Q: The target is a DUF1778 domain-containing protein from Nitrosomonadales: MSKLFKKMPIEAKKISRLEIRLTAIDAAKISASAVMRNLSMSDFMRRAALGRRADVYFETEIVVSLREVAQSIQAIHAAFVKHGIPPPETKIGELLDIARDAMLQLQNL

The starting minibinder, our first reference, is: HSRAFRKLAASAESVLRRLRKVIGEGEDVEALARELDEAEDDSSVLRIKIELKHLKHEAKAERGGRYAQIYRLLAEVKRKMLREFFS

Predicted starting complex, target first:
Amino acid sequence: MSKLFKKMPIEAKKISRLEIRLTAIDAAKISASAVMRNLSMSDFMRRAALGRRADVYFETEIVVSLREVAQSIQAIHAAFVKHGIPPPETKIGELLDIARDAMLQLQNL
Amino acid sequence: HSRAFRKLAASAESVLRRLRKVIGEGEDVEALARELDEAEDDSSVLRIKIELKHLKHEAKAERGGRYAQIYRLLAEVKRKMLREFFS
């Protein structure tokens, strides 16, 4: 055995196999997508699946950020009320409209 | 300082830690870190937290990608909040 053989890091090692059944139509579409990108079918599917996992992470972060916006607006509104100052409802509404736009765009991705 | 203040400050420190991972060290980030160390009331800590998140979302929007426009909208909300309520 060559002493120059180095252990791959565990993260780079392909230690699992996944097999799926596809309709003929789905298999043709996936194969065409891989060929168009000059990728093997397994490489294409792995990149697409890993990209989807990253998408879930970003979507979760975005939803959390939008919740934090709503909470911050509620805190600001409460501070105005506590000090007897009328809350600037038009400006608060504009902020909420931008947050709604962001949520809608997230839903339509 | 109150328990509520300390919780808010810890939350802002967590945002700062994450921001350093996203964009590394920079004068804007370190200036906000110094302001956070000196903050003595809830309003100051909340402002600094919003400023840190604004920088984070701006950086993510600049990186582009599928979510770039959504990050631009999140950064815009933070900028408007800072202008309207903390100027």
């Amino acid at each position: 055995m060559s002493k120059l053989f180095k252990k791959m890091p565990i993260e780079a090692k392909k230690i699992s196999r996944l097999e799926i059944r596809l309709t003929a139509i789905d298999a043709a579409k996936i194969s065409a997508s891989a060929v168009m990108r000059n990728l093997s079918m397994s490489d294409f599917m792995r990149r697409a699946a890993l990209g989807r996992r990253a998408d879930v992470y970003f979507e979760t972060e975005i939803v959390v950020s939008l919740r934090e916006v709503a909470q911050s607006i509620q805190a600001i509104h409460a501070a105005f009320v506590k000090h007897g100052i009328p809350p600037p409802e038009t400006k608060i509404g504009e902020l909420l409209d931008i947050a709604r736009d962001a949520m809608l765009q997230l839903q339509n991705l | 300082h109150s328990r509520a203040f300390r919780k808010l400050a810890a939350s802002a420190e967590s945002v700062l830690r994450r921001l350093r991972k996203v964009i590394g060290e920079g004068e804007d980030v370190e200036a906000l870190a110094r302001e956070l160390d000196e903050a003595e009331d809830d309003s100051s800590v909340l402002r600094i937290k919003i400023e840190l998140k604004h920088l984070k979302h701006e950086a993510k929007a600049e990186r582009g990608g599928r979510y770039a426009q959504i990050y631009r909208l999140l950064a815009e909300v933070k900028r408007k909040m800072l202008r309207e309520f903390f100027s």

A: Every structure and effect here comes from computational prediction, not measurement.

Q: What do binder edits L73E and F85Y do?

A: Predicted affinity falls sharply. In binder helix 4, L73 lies against target I98, D101 and A102, and F85 against target I76, F80, P88 and L95. The candidate has no reliable binding pose. Both edits add polarity to largely hydrophobic contacts, so either could be responsible.

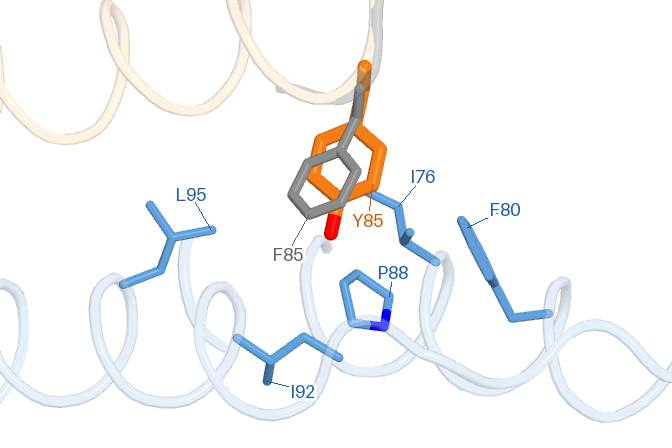
F85Y near target I76, F80, P88 and L95, with the old side chain gray, the new one orange and target residues blue. Each close-up shows one of several predicted models, with close polar atoms joined by dashes; only those that persist from model to model count as bonds in the text.

Q: What about R66S, in the loop before helix 4?

A: It is predicted to be very harmful. Arginine forms a salt bridge with target D55 and rests on L109, whereas serine only grazes L109. Binder Y67 also loses its hydrogen bond to D55, suggesting that arginine steadies this loop.

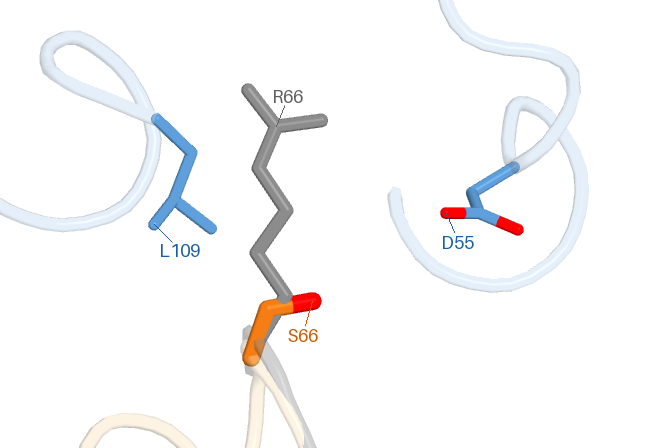
R66S beside target D55 and L109.

Q: And next door, Y67K?

A: Predicted affinity decreases greatly. Tyrosine hydrogen-bonds to target D55 and E59 and covers F58, I62, L106 and L109. Lysine engages only E59, and its salt bridge apparently cannot replace the ring's hydrophobic packing.

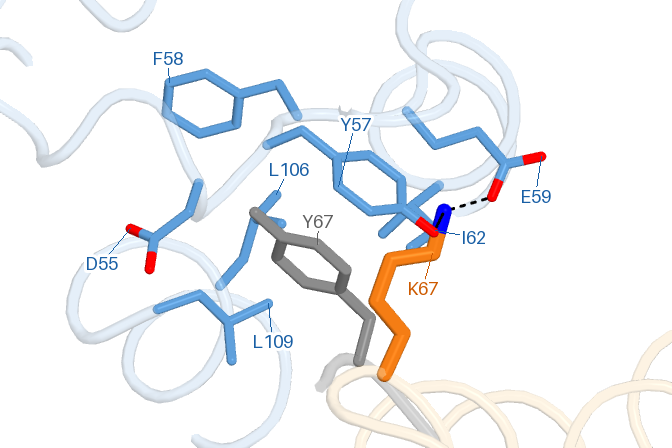
Y67K among target D55, F58, E59, I62, L106 and L109.

Q: How does E76D, in helix 4, fare?

A: It underperforms in silico. Glutamate leans on target I98, while aspartate, one carbon shorter, makes no lasting contact. Reach seems to matter.

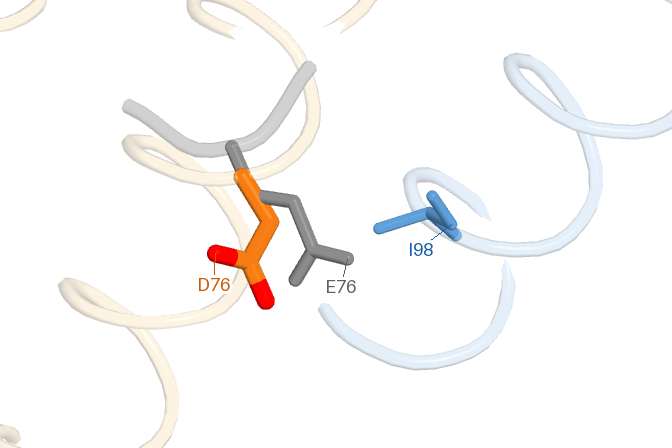
E76D next to target I98.

Q: What happens with K53T and I70K?

A: The predicted effect is strongly negative. In helix 3, threonine replaces a salt bridge to target E68 with a hydrogen bond. In helix 4, lysine keeps isoleucine's contacts with target L106 and L109 but trades I62 and Q105 for F58. The binder shifts, possibly because a charge suits this hydrophobic patch poorly, though the edits cannot be separated.

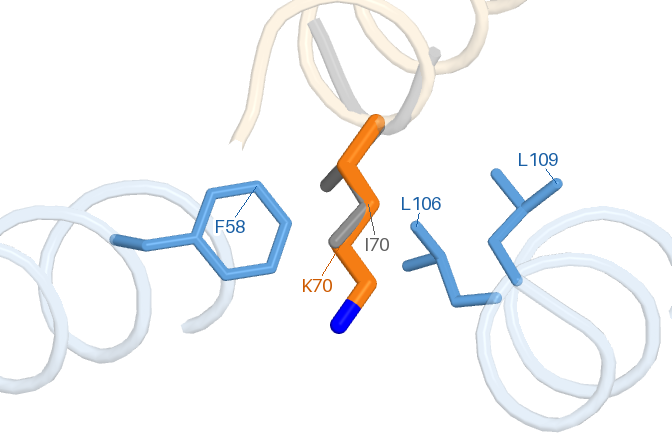
I70K near target F58, L106 and L109, with the old binder laid onto the new pose.

Q: What about E76K with K78Y, both in helix 4?

A: Predicted affinity rises. K76 still lies against target I98, and Y78 settles onto target V69 and S72, where lysine only brushed S65 and V69. The ring plausibly fills space, while K76 may suit the acidic target surface nearby; neither is tested alone.

Elsewhere, binder I50 gains target I76, binder K56 takes over the salt bridge to target E68, and binder K53 hydrogen-bonds to target S72. The loop's polar links to target D55 disappear. This candidate becomes the reference, carrying both edits forward.

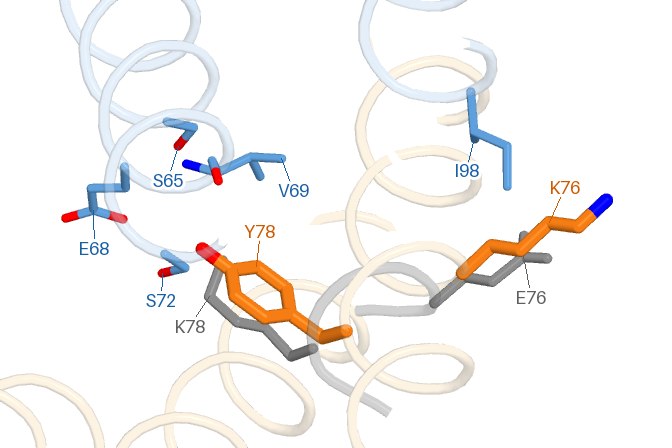
K78Y and E76K with target S65, E68, V69, S72 and I98.

Q: How do Y67V and E84S compare with it?

A: They underperform in silico. Valine retains target F58 and I62 but loses L106 and L109. Serine, late in helix 4, gives up the salt bridge to target K91. Both shorter side chains leave contacts unmade, and either could matter.

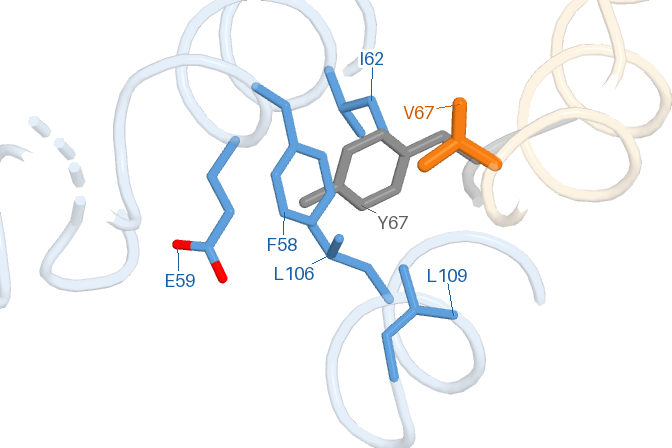
Y67V facing target F58, I62, L106 and L109.

Q: And K76Y with F85A?

A: Predicted affinity decreases. Tyrosine meets target I98 as lysine does. Alanine keeps target I76 and F80 but cannot reach P88, K91 or L95. The missing phenylalanine ring is a plausible cause, although the lost charge at 76 could contribute.

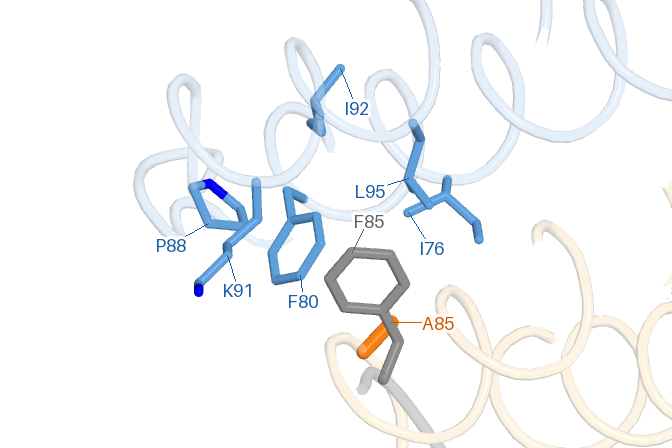
F85A among target I76, F80, P88, K91 and L95.

Q: What does I70V do?

A: It is predicted to be harmless, with no clear gain, so the reference stays. Valine keeps target I62, Q105 and L106 and exchanges L109 for A102. A slightly smaller branched hydrophobe seems to suffice.

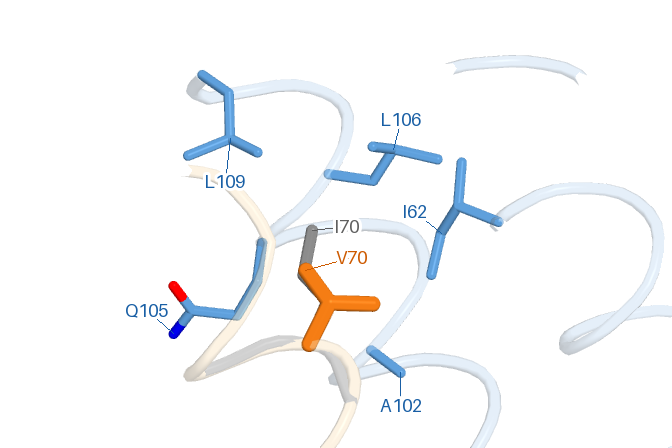
I70V against target I62, A102, Q105, L106 and L109.

Q: What about D42R and Y67S?

A: Predicted affinity falls steeply, and the pose becomes uncertain. D42, in helix 3, pairs with target K82, which arginine would be expected to repel. Serine removes the ring covering target F58, I62, L106 and L109. Either change could unsettle the complex.

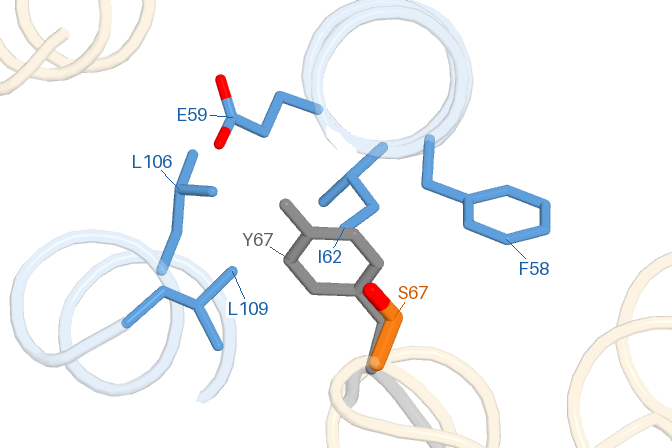
Y67S near target F58, I62, L106 and L109.

Q: How about K56R with I70Q?

A: The pair badly underperforms in silico. Arginine preserves helix 3's salt bridge to target E68. Glutamine touches target I62 and A102 but loses Q105, L106 and L109. A polar amide in this hydrophobic site is the likelier cause, though it is not isolated.

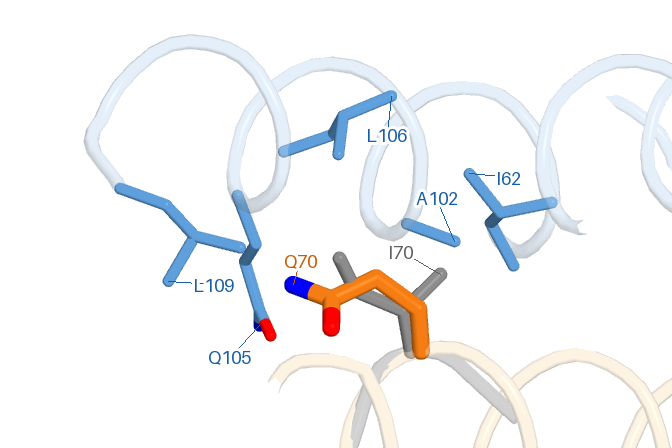
I70Q with target I62, A102, Q105, L106 and L109.

Q: What follows from I50N, in helix 3?

A: The predicted effect is strongly negative. Isoleucine rests on target I76, and with asparagine no dependable pose emerges. The site probably needs a nonpolar side chain, perhaps also to support the binder's fold.

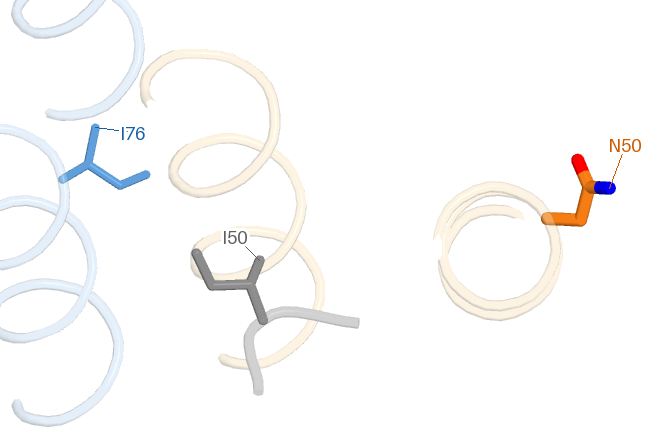
I50N beside target I76, with the variant laid onto the earlier design's pose.

Q: And K53F?

A: It outperforms the reference in silico. Lysine's hydrogen bond to target S72 gives way to a ring lying against target E68, while binder Y71 loses its hydrogen bond to target E61. Covering the glutamate's carbon chain may be worth more than those bonds. This candidate is the new reference.

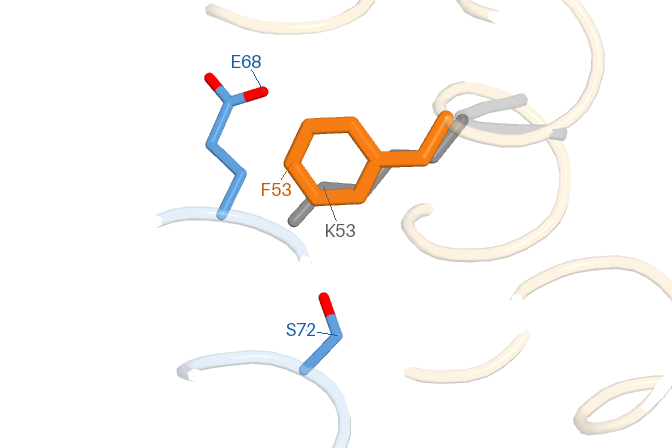
K53F near target E68 and S72.

Q: What do K60Y and I70L do?

A: Predicted affinity decreases sharply. In helix 3, tyrosine abandons the salt bridge to target E61 and touches F58. Leucine makes the contacts valine does at 70, yet binder D42, L46 and I50 lose their partners, target K82, A75 and I76. Either the lost charge or leucine's different shape might disturb helix 3's fit.

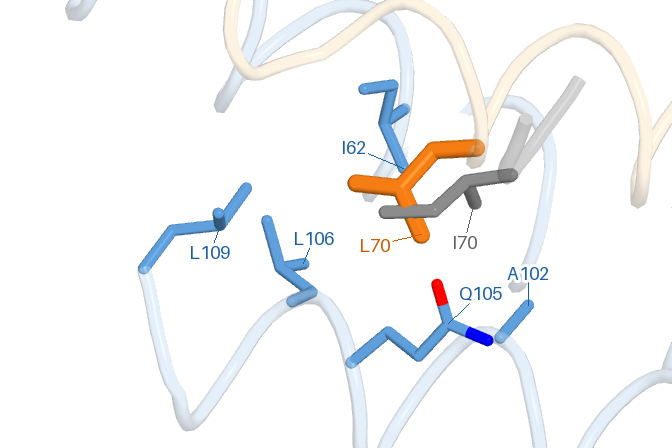
I70L among target I62, A102, Q105, L106 and L109.

Q: What about R66T with F85L?

A: The predicted effect is neutral, and neither edit is kept. R66 no longer pairs with target D55 in the reference and, like threonine, only skims L109, which may explain why it can now be replaced. Leucine loses target P88 and L95 but holds I76, F80 and K91, apparently enough.

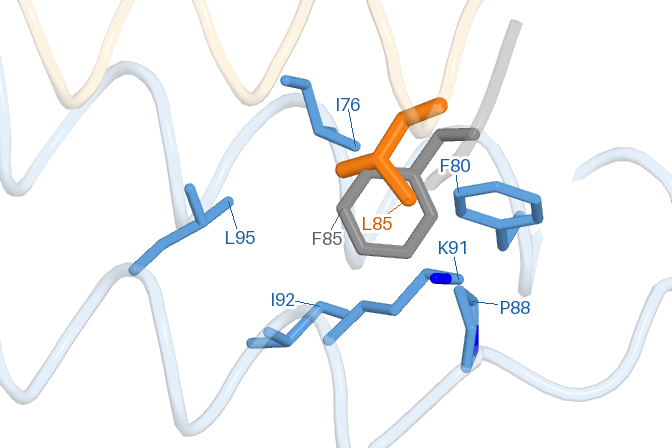
F85L with target I76, F80, P88, K91 and L95.

Q: How does M81N, in helix 4, fare?

A: It is predicted to be harmful. Methionine reaches target S72, I73 and L95, whereas asparagine touches I76 and L95. A short polar group probably fills this mostly nonpolar space poorly.

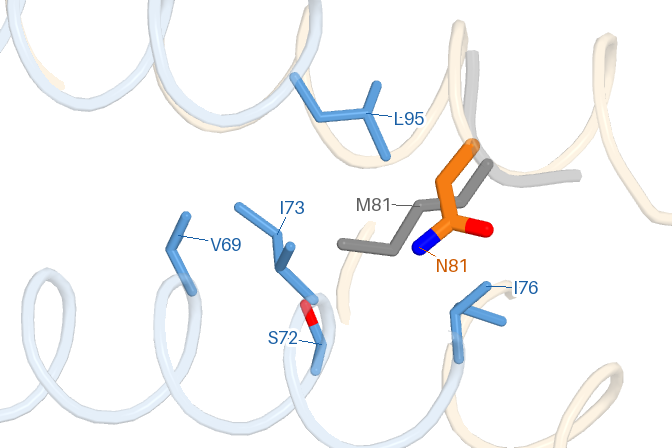
M81N near target S72, I73, I76 and L95.

Q: And M81L?

A: Predicted affinity falls. Leucine keeps only target L95, which binder F85 no longer contacts. Hydrophobicity alone seems insufficient, so methionine's length and flexibility probably count.

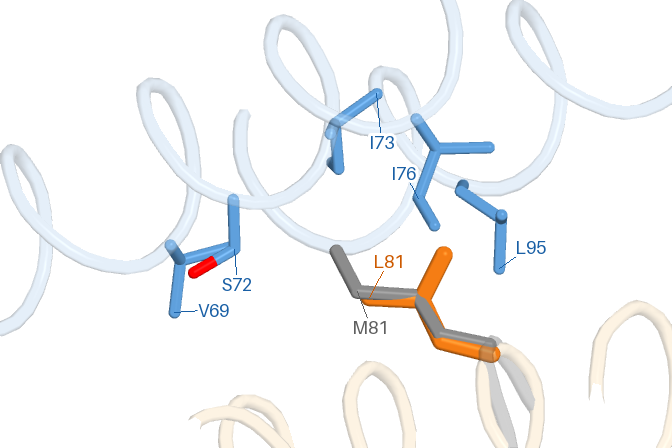
M81L near target S72, I73, I76 and L95.

Q: What happens with F53L and L73K?

A: Predicted affinity is about unchanged, and the reference stays. Leucine at 53 makes only glancing contact with target E68 and S72. Lysine at 73 keeps target I98 and A102, loses D101 and hydrogen-bonds to Q105. Its carbon chain may stand in for leucine, or the edits may offset each other.

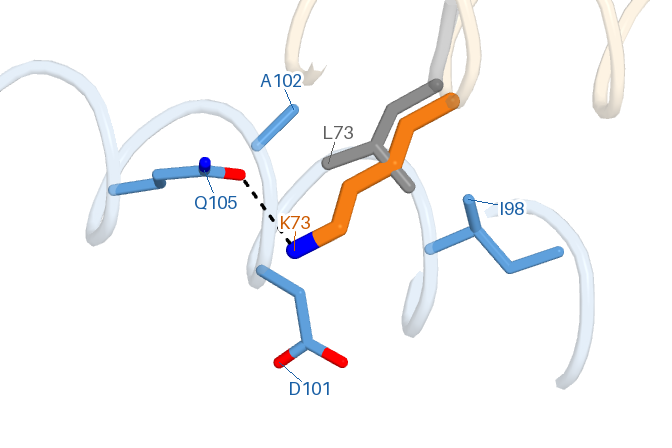
L73K against target I98, D101, A102 and Q105.

Q: What about K80M with M81L?

A: The predicted effect is strongly negative. In helix 4, M80 touches target L95 and I98 just as lysine does, while L81 trades target S72 for I76. The drop exceeds that of M81L alone, suggesting that K80M adds harm, though the contacts do not explain why.

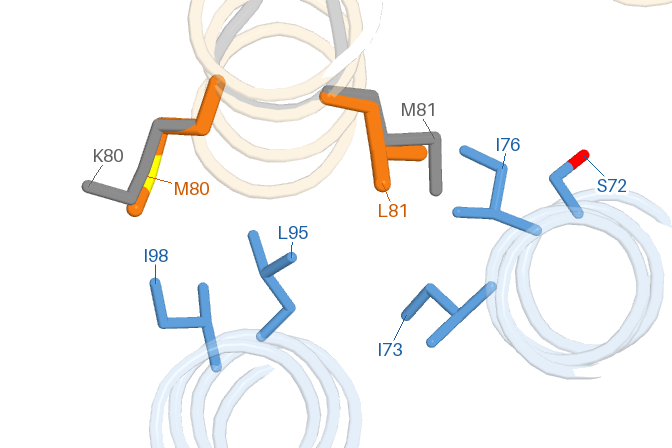
M81L and K80M with target S72, I73, I76, L95 and I98, the old binder laid onto the new pose.

Q: Which design is best overall?

A: The one carrying K53F, E76K and K78Y, which far outperforms the start in silico and has a confidently predicted interface: HSRAFRKLAASAESVLRRLRKVIGEGEDVEALARELDEAEDDSSVLRIKIELFHLKHEAKAERGGRYAQIYRLLAKVYRKMLREFFS

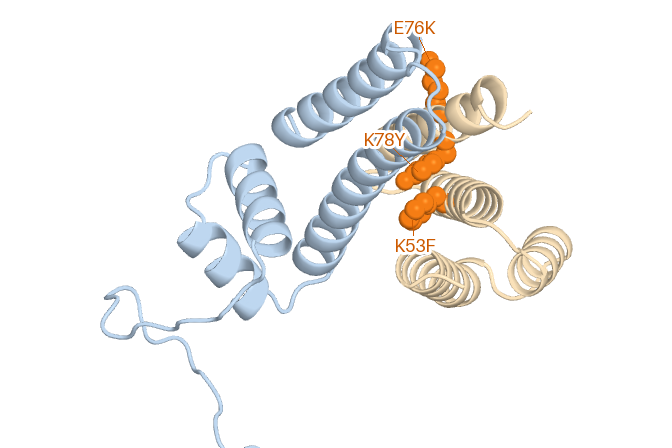
The final complex, with the target pale blue, the binder pale orange and side chains that differ from the start as orange spheres.

Q: What does this target want from a binder?

A: The predictions favor broad hydrophobic coverage of its helices. Binder Y67 and a branched isoleucine or valine at 70 cover the patch around target I62 and L106. L73, L74, V77 and Y78 continue along helix 4, followed by a long, flexible methionine at 81 and a bulky hydrophobe at 85 facing target I76 and F80. Helix 3 contributes a nonpolar I50 and does better with phenylalanine than lysine at 53.

Around that core, the favored design has complementary charges, with binder K56 facing target E68, K60 facing E61 and D42 facing K82. It also has long lysines at 76 and 80 lying against target I98. The predictions argue against polar replacements at 50, 70 and 81, losing the ring at 67, and shortening 76 or 81.